The target is a cupin domain-containing protein from Planctomycetia.

Target sequence: MQEAIKVSLVRCATMPLKRSEMASATLLPAAIAEKTIATVQQKLNANEAKGLHLAAAHPEHGQVTYLQEVTEGGFFVYVGEPDALQEYWFGVGDWVAFNDDAGSGHASKIGPDGCTRTFRMLRGHLS

Starting minibinder sequence: SDEEEDNRPLVATVEPGDIEIIRAEIRRLRRRYAVAEGAERRRLRRRIRRLVLLLVMLENGGN

A model of the two together, with the target as the first chain:
């Protein structure tokens, strides 16, 4: 029996303004395996920050979802209104996906202990 | 095999600074591709394509 994985989903809101928002999805491990185009493990330095940016569509694969599982440390994600962003933390064992390929995007900051995560590119958008 | 060699990762884990290593490897392979023929040219094309796709993934989805 395959246990579903709860995933936080950063997506572009459709109304009233195109802003990134935090939603949720569920994925079966078999669906992840079926949809995965590429997998890497990333190690990131503590406290590094990235301003608002998009989880852009892939030039060859089109709509994709960038799926991350935190395996060490953690990181912050910021979504919503550019001058009043909402902060979310993802630590060990958390799953977060990004498909906000339009709108104002999201920002991020690596936590004080750094972050290691398994980073996958999945075919299509999660909803 | 050729596919195993073509699919070999440059690093086990991508760390800060490895993007530039990937860019440098793409440049090196493109130089070889320019003069390659036959099976070697095909193998280099596949390797270059996979590295470029990895680089785009890291730049578009890296946080």
């Amino acid at each position: 029996m395959q246990e579903a994985i709860k995933v936080s989903l950063v997506r572009c809101a459709t109304m009233p303004l195109k802003r990134s928002e935090m939603a949720s999805a569920t994925l079966l491990p078999a669906a992840i395996a079926e949809k995965t185009i590429a997998t890497v493990q990333q190690k990131l330095n503590a406290n590094e920050a990235k301003g608002l940016h998009l989880a852009a569509a892939h030039p060859e694969h089109g709509q994709v979802t960038y799926l991350q599982e935190v395996t060490e440390g953690g990181f912050f994600v910021y979504v919503g209104e550019p001058d009043a962003l909402q902060e979310y933390w993802f630590g060990v064992g958390d799953w977060v996906a990004f498909n906000d390929d339009a709108g104002s995007g999201h920002a991020s900051k690596i936590g004080p202990d750094g972050c290691t995560r398994t980073f996958r590119m999945l075919r299509g958008h999660l909803s | 095999s050729d596919e195993e060699e073509d699919n070999r990762p440059l690093v086990a884990t991508v760390e800060p600074g490895d993007i530039e290593i990937i860019r440098a490897e793409i440049r090196r392979l493109r130089r070889r591709y320019a003069v390659a023929e036959g099976a070697e040219r095909r193998r280099l094309r596949r390797r270059i394509r996979r590295l470029v796709l990895l680089l785009v993934m890291l730049e578009n989805g890296g946080n």

Every structure and binding outcome described here was predicted by computation, and none was measured.

The first step, V11→E in the binder's strand, was predicted to improve binding. Valine had made no lasting contact with the target, and glutamate only grazed target T39. Next door, however, binder A12 gained a backbone hydrogen bond with T39, while binder L58 and N60 lost their packing against target Q42 and A56, respectively. The benefit may have come from better pairing of the two strands more than from the new side chain's own contact. This design became the running best.

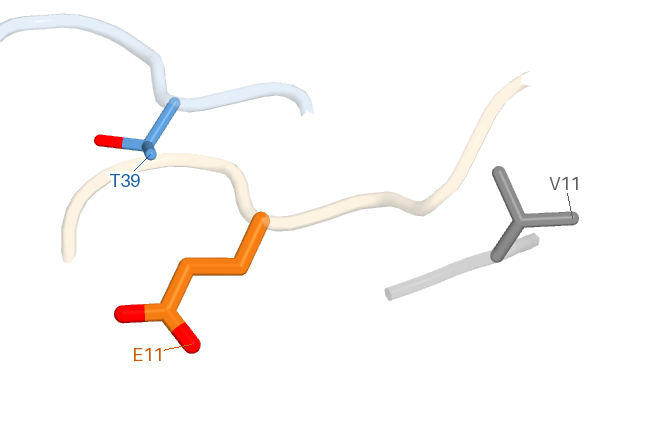
V11→E near target T39, with the old binder laid onto the new pose, the old side chain in gray, the new one in orange and the target in blue. Throughout, dashed lines are the polar contacts of just the one model drawn; a bond that most other predictions lack is treated as absent in the text.

L54→M, in the binder's third helix, reduced predicted binding. Leucine had lightly touched target V40, whereas methionine found no steady partner, and neighbouring binder L53 lost its packing against target I37. A longer, more flexible side chain perhaps supported this part of the helix less well than a branched one. Leucine was kept.

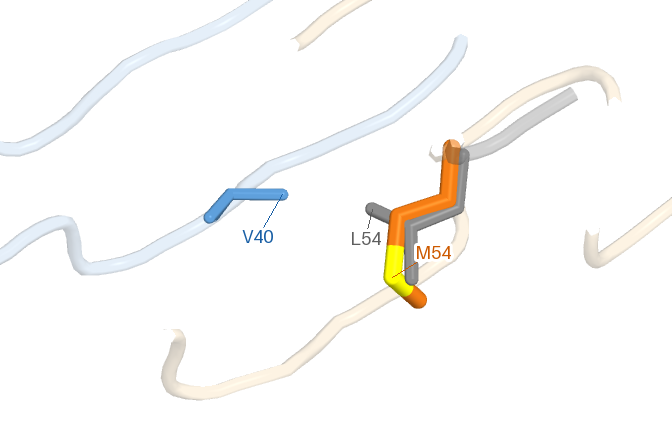
L54→M beside target V40.

With L53→D, one position earlier in that helix, the design was predicted to bind worse. Leucine had rested against target I37, H58 and M121. Aspartate instead formed hydrogen bonds to target H58 and H61, and binder L58 regained its contact with target Q42. These gains apparently did not repay the loss of nonpolar packing, plausibly because a carboxylate is costly to draw out of water. The mutation was dropped.

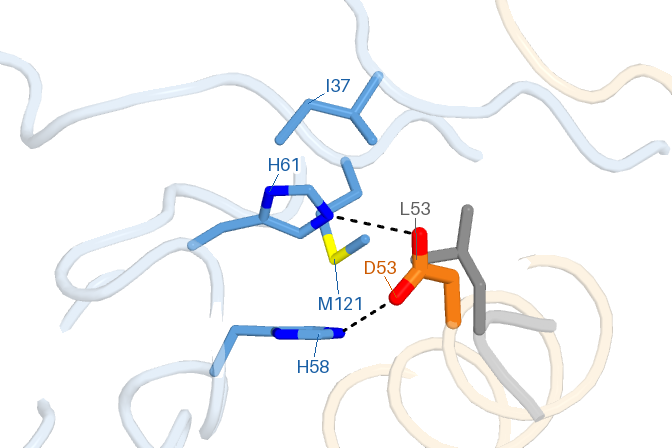
L53→D among target I37, H58, H61 and M121.

The modelled interface deteriorated with G61→K, in the loop that forms the binder's tail. The glycine backbone had made a hydrogen bond to target Q68, which lysine exchanged for packing against target Y66 and F119. Glycine can adopt backbone shapes that other residues resist, and the tail may have needed that freedom to settle against the target. The running best was left as it was.

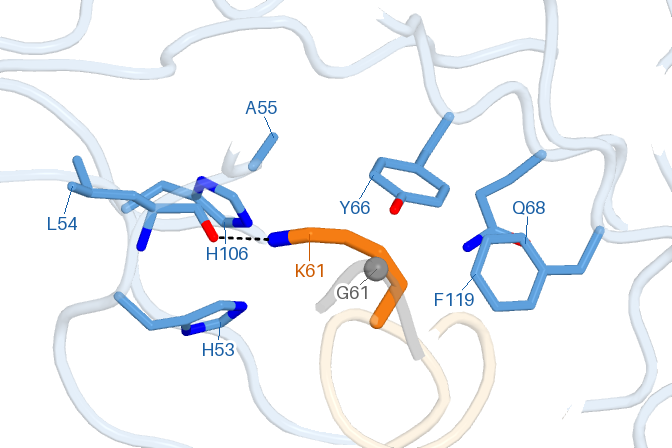
G61→K with nearby target residues, including Y66, Q68 and F119.

R27→E, in the binder's second helix, left predicted binding essentially unchanged. Neither arginine nor glutamate held a contact with the target, which probably explains why reversing the charge mattered so little. Elsewhere, binder P16 came to lie against target L44 and binder N63 formed a hydrogen bond to target H106, without a net benefit. Arginine stayed.

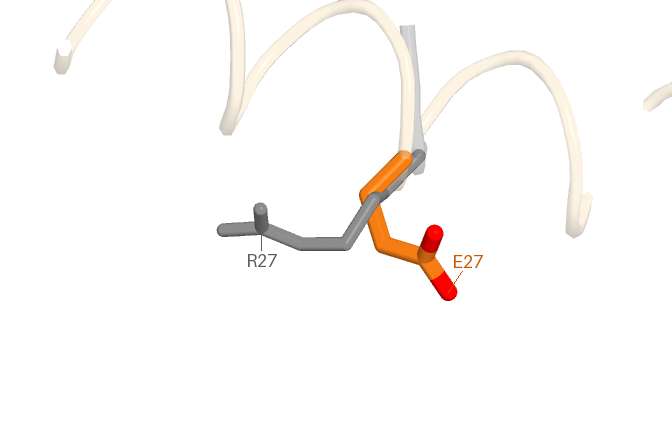
R27→E, with no target residue near enough to be drawn.

The next step, L53→I, was expected neither to help nor to hurt. Isoleucine met the same target residues as leucine, I37, H58 and M121, and binder N60 recovered its packing against target A56. Set beside the aspartate result, this suggested that the position needed nonpolar bulk but was indifferent to where the side chain branched. The running best retained leucine.

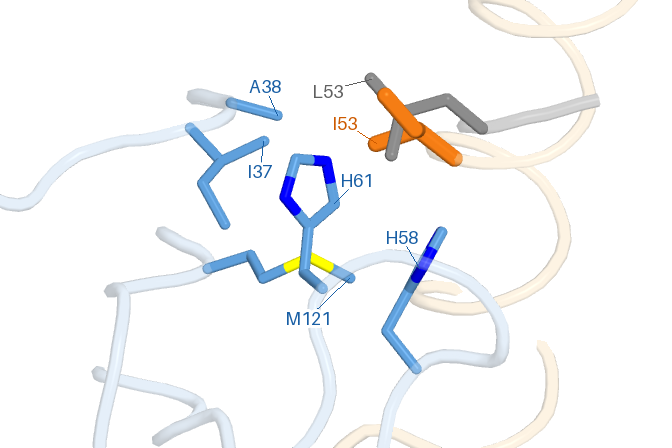
L53→I among target I37, A38, H58, H61 and M121.

Predicted binding stayed about level after E15→Q, in the loop just beyond the binder's strand. Both side chains merely brushed target K43. Although glutamate can form a salt bridge with lysine, removing its charge had no evident cost, so this pair probably contributed little. The mutation was not carried forward.

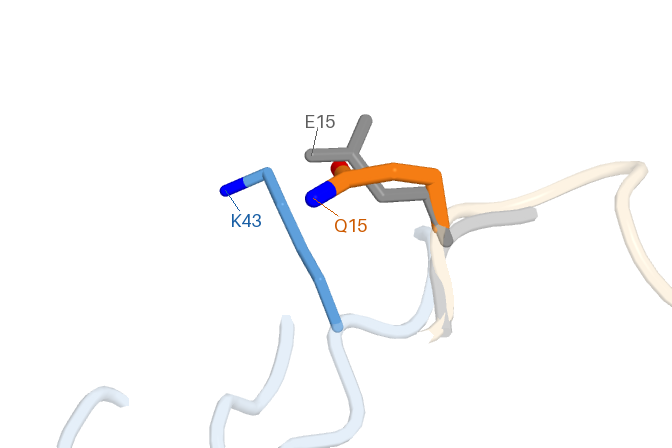
E15→Q beside target K43.

N63→S, at the binder's C terminus, made no appreciable difference to the modelled interface's standing. Asparagine had leaned on target K50, and serine lay against target F98 instead. Such an easy exchange of partners suggested that the tip of the tail was only loosely held in this design. Asparagine remained in place.

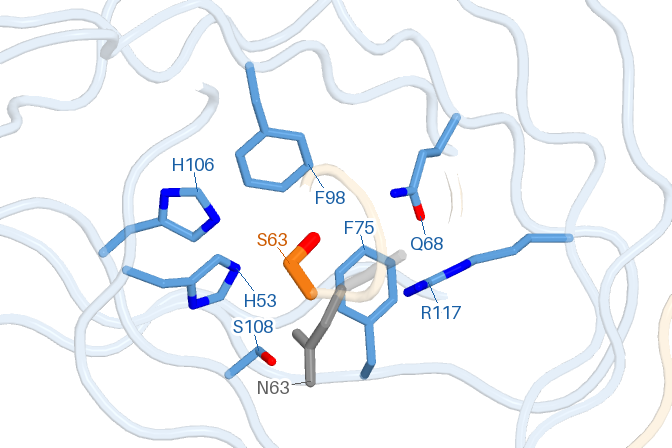
N63→S with surrounding target residues, including H53, F98, H106 and R117.

The design carrying M57→Q, in the third helix, was predicted to bind far worse. Methionine had nestled among target A38, V40, Y66, F119, R120 and M121, a largely nonpolar patch on the target's strands. With glutamine, the binder could not be placed reliably, so no new contacts could be trusted. Glutamine is similar in length but ends in a polar amide, which points to hydrophobic character as the likely requirement. Methionine was retained.

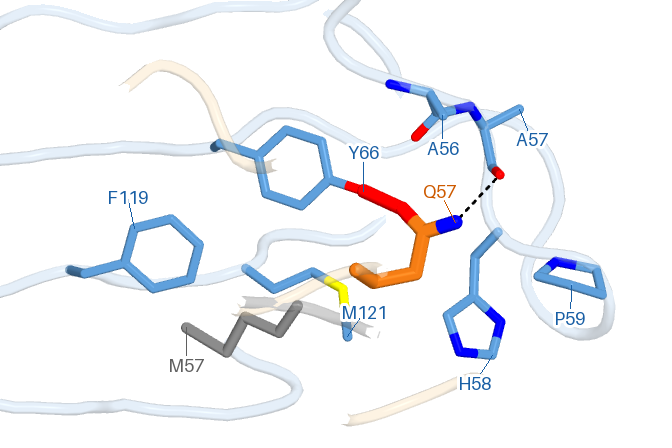
M57→Q with target residues including H58, Y66, F119 and M121.

M57→R, at the same position, also reduced predicted binding sharply. In place of methionine's broad contact with the patch around target V40, F119 and M121, there was no dependable arrangement of the complex at all. Arginine would have brought a bulky positive group onto that nonpolar surface, close to target R120. Since neutral glutamine had also fared badly, the cost of burying a polar group was a likelier common cause than charge repulsion alone. This mutation too was discarded.

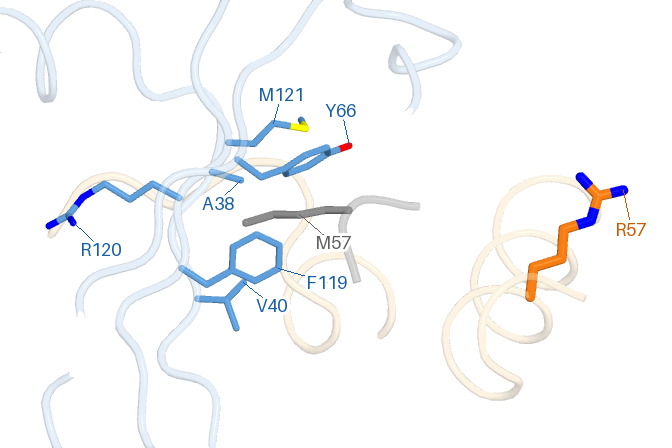
M57→R, with the variant laid onto the earlier design's pose, among target A38, V40, Y66, F119, R120 and M121.

G62→F, in the tail, was expected to hurt. Glycine had made only glancing contact with target Q42, R117 and F119, while phenylalanine packed against target L44. The ring thus found a nonpolar partner, but its bulk or its more restricted backbone may have drawn the tail out of a better position. The running best kept its glycine.

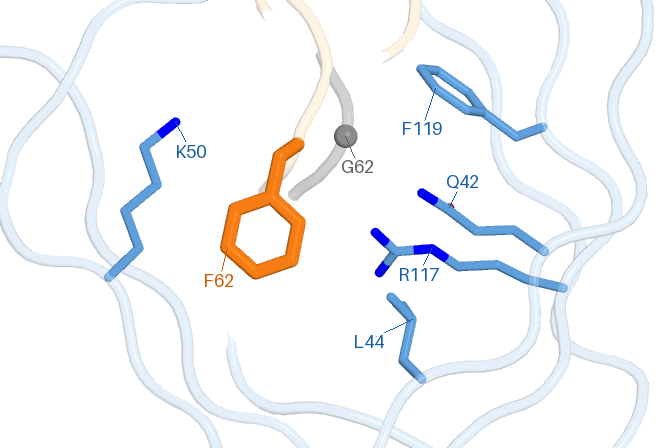
G62→F near target Q42, L44, K50, R117 and F119.

With V56→F, in the third helix, the modelled interface improved. Valine had packed against target H58 alone in the running best, and phenylalanine reached both H58 and P59. Other contacts shifted too: binder P16 met target L44, binder L54 settled on target V40, and binder N60 formed a backbone hydrogen bond with target A56, while binder L53 let go of target I37 and H58. An aromatic face suits the rings of histidine and proline, and it may have seated the helix better against this target loop. The mutation joined V11→E in the running best.

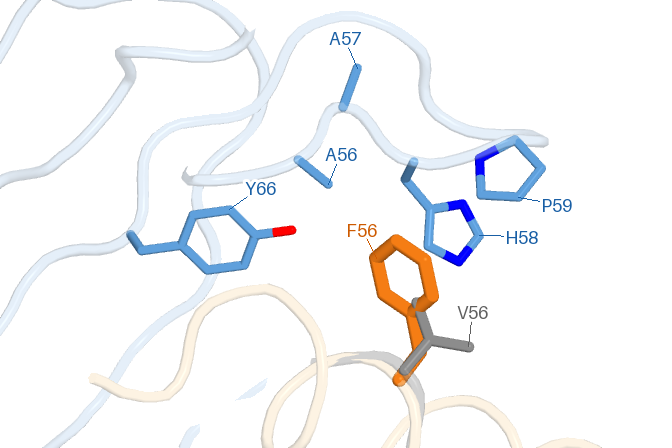
V56→F beside target A56, A57, H58, P59 and Y66.

E4→A, in the binder's first helix, was predicted to bind about as well as the running best. Neither residue engaged the target in any sustained way, so the lost charge presumably had no partner there. Binder P16 slipped off target L44 with no clear penalty. The mutation was not adopted.

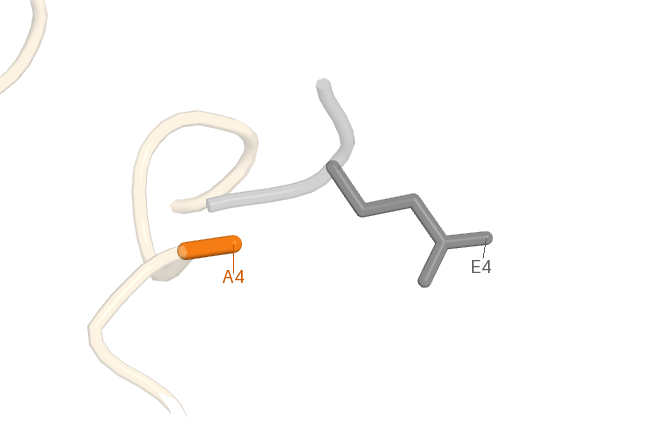
E4→A, with the old binder laid onto the new pose and no target residue close enough to show.

N60→D, at the end of the third helix, was expected to help. Aspartate kept the backbone hydrogen bond with target A56, although it lost asparagine's packing against that residue. The gains lay elsewhere, as binder L58 packed against target Q42 and the backbone of binder G62 formed hydrogen bonds to target H53 and H106. Exchanging an amide for a carboxylate of similar size may therefore have acted indirectly, by changing how the tail left the helix. The contacts did not show why the charge would do so. This became the running best, with E11 and F56 retained.

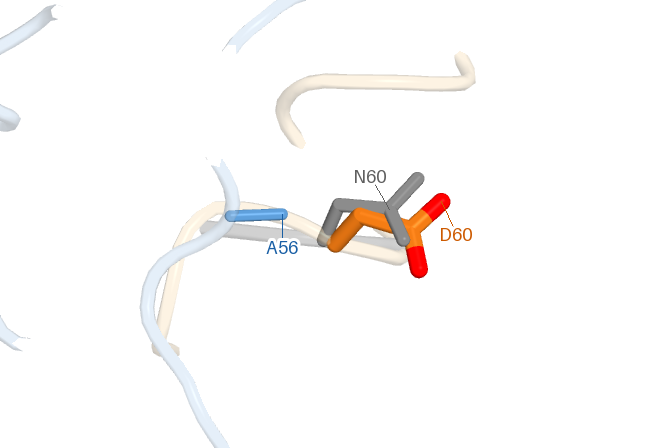
N60→D beside target A56.

Predicted binding fell with N63→E. In the running best, asparagine now made hydrogen bonds to target Q42 and R117, bonded through its backbone to target H53, and lay against target F119. Glutamate gave these up and only packed against target H106. Binder D60 also lost its backbone bond with target A56, and binder G62 its bonds to target H53 and H106. The longer, charged side chain seemed to dislodge the whole tail. Serine had been tolerated here, but it is small and neutral and had been tried before this network formed. Asparagine was kept.

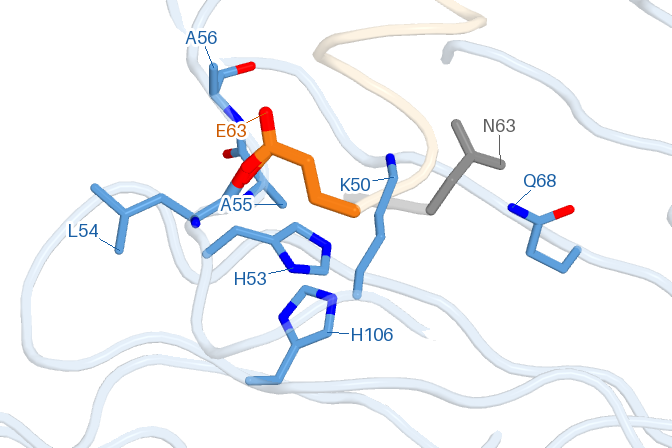
N63→E with target residues including K50, H53, A56 and H106.

T13→S, in the binder's strand, had little effect on predicted binding. Threonine had packed against target Q41, and serine, lacking its methyl group, only skimmed it. That fitted a strand held mainly through its backbone, with this side chain playing a minor part. The running best kept threonine.

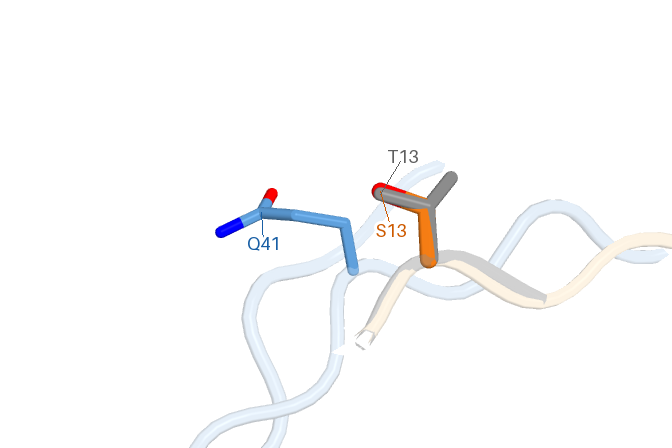
T13→S beside target Q41.

E4→A, tried again now that the binder carried D60, once more left predicted binding about the same. As before, neither glutamate nor alanine had a steady partner on the target, consistent with a position outside the interface. It was not carried forward.

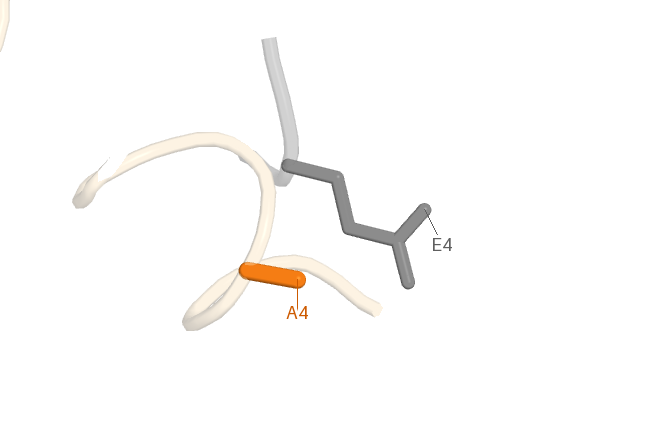
E4→A, shown with the old binder laid onto the new pose and no target residue within drawing range.

The best design overall was V11→E + V56→F + N60→D, which was predicted to bind far better than the starting minibinder and had a confidently modelled interface.

Final sequence: SDEEEDNRPLEATVEPGDIEIIRAEIRRLRRRYAVAEGAERRRLRRRIRRLVLLLFMLEDGGN

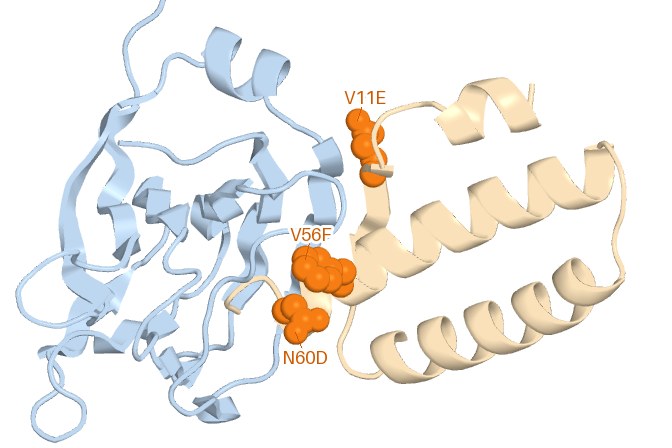
The whole final complex, with the target in pale blue, the binder in pale orange and the side chains that differ from the start as orange spheres.

Taken together, the predictions favored a binder that engaged this target with a strand, a helix and a short tail. Along the strand, binder L10, A12 and V14 paired through their backbones with target T39, Q41 and K43. Nonpolar side chains backed up that pairing, with binder L10 on target A38, binder V14 on target V40, and binder P16 against target K43, L44 and N45. Glutamate was preferred to valine at binder position 11, apparently for an indirect reason, while the mutations tried at positions 4, 13, 15 and 27 made little difference.

On the helix, the predictions favored methionine at binder position 57 above all, lying on the patch formed by target A38, V40, F119, R120 and M121. Around it they preferred leucine or isoleucine at 53, leucine at 54, and an aromatic ring at 56 to cover target H58 and P59. Beyond these, they favored aspartate at 60, glycines at 61 and 62, and asparagine at 63, a combination in which the tail formed hydrogen bonds with target Q42, H53, H106 and R117.

The changes they disfavored most were polar or charged side chains at binder position 57. They also weighed against aspartate at 53, methionine at 54, large residues in place of the tail's glycines, and glutamate at 63. Several of these made new contacts and still reduced predicted binding, so a new contact had to be judged against the packing and backbone hydrogen bonds it displaced.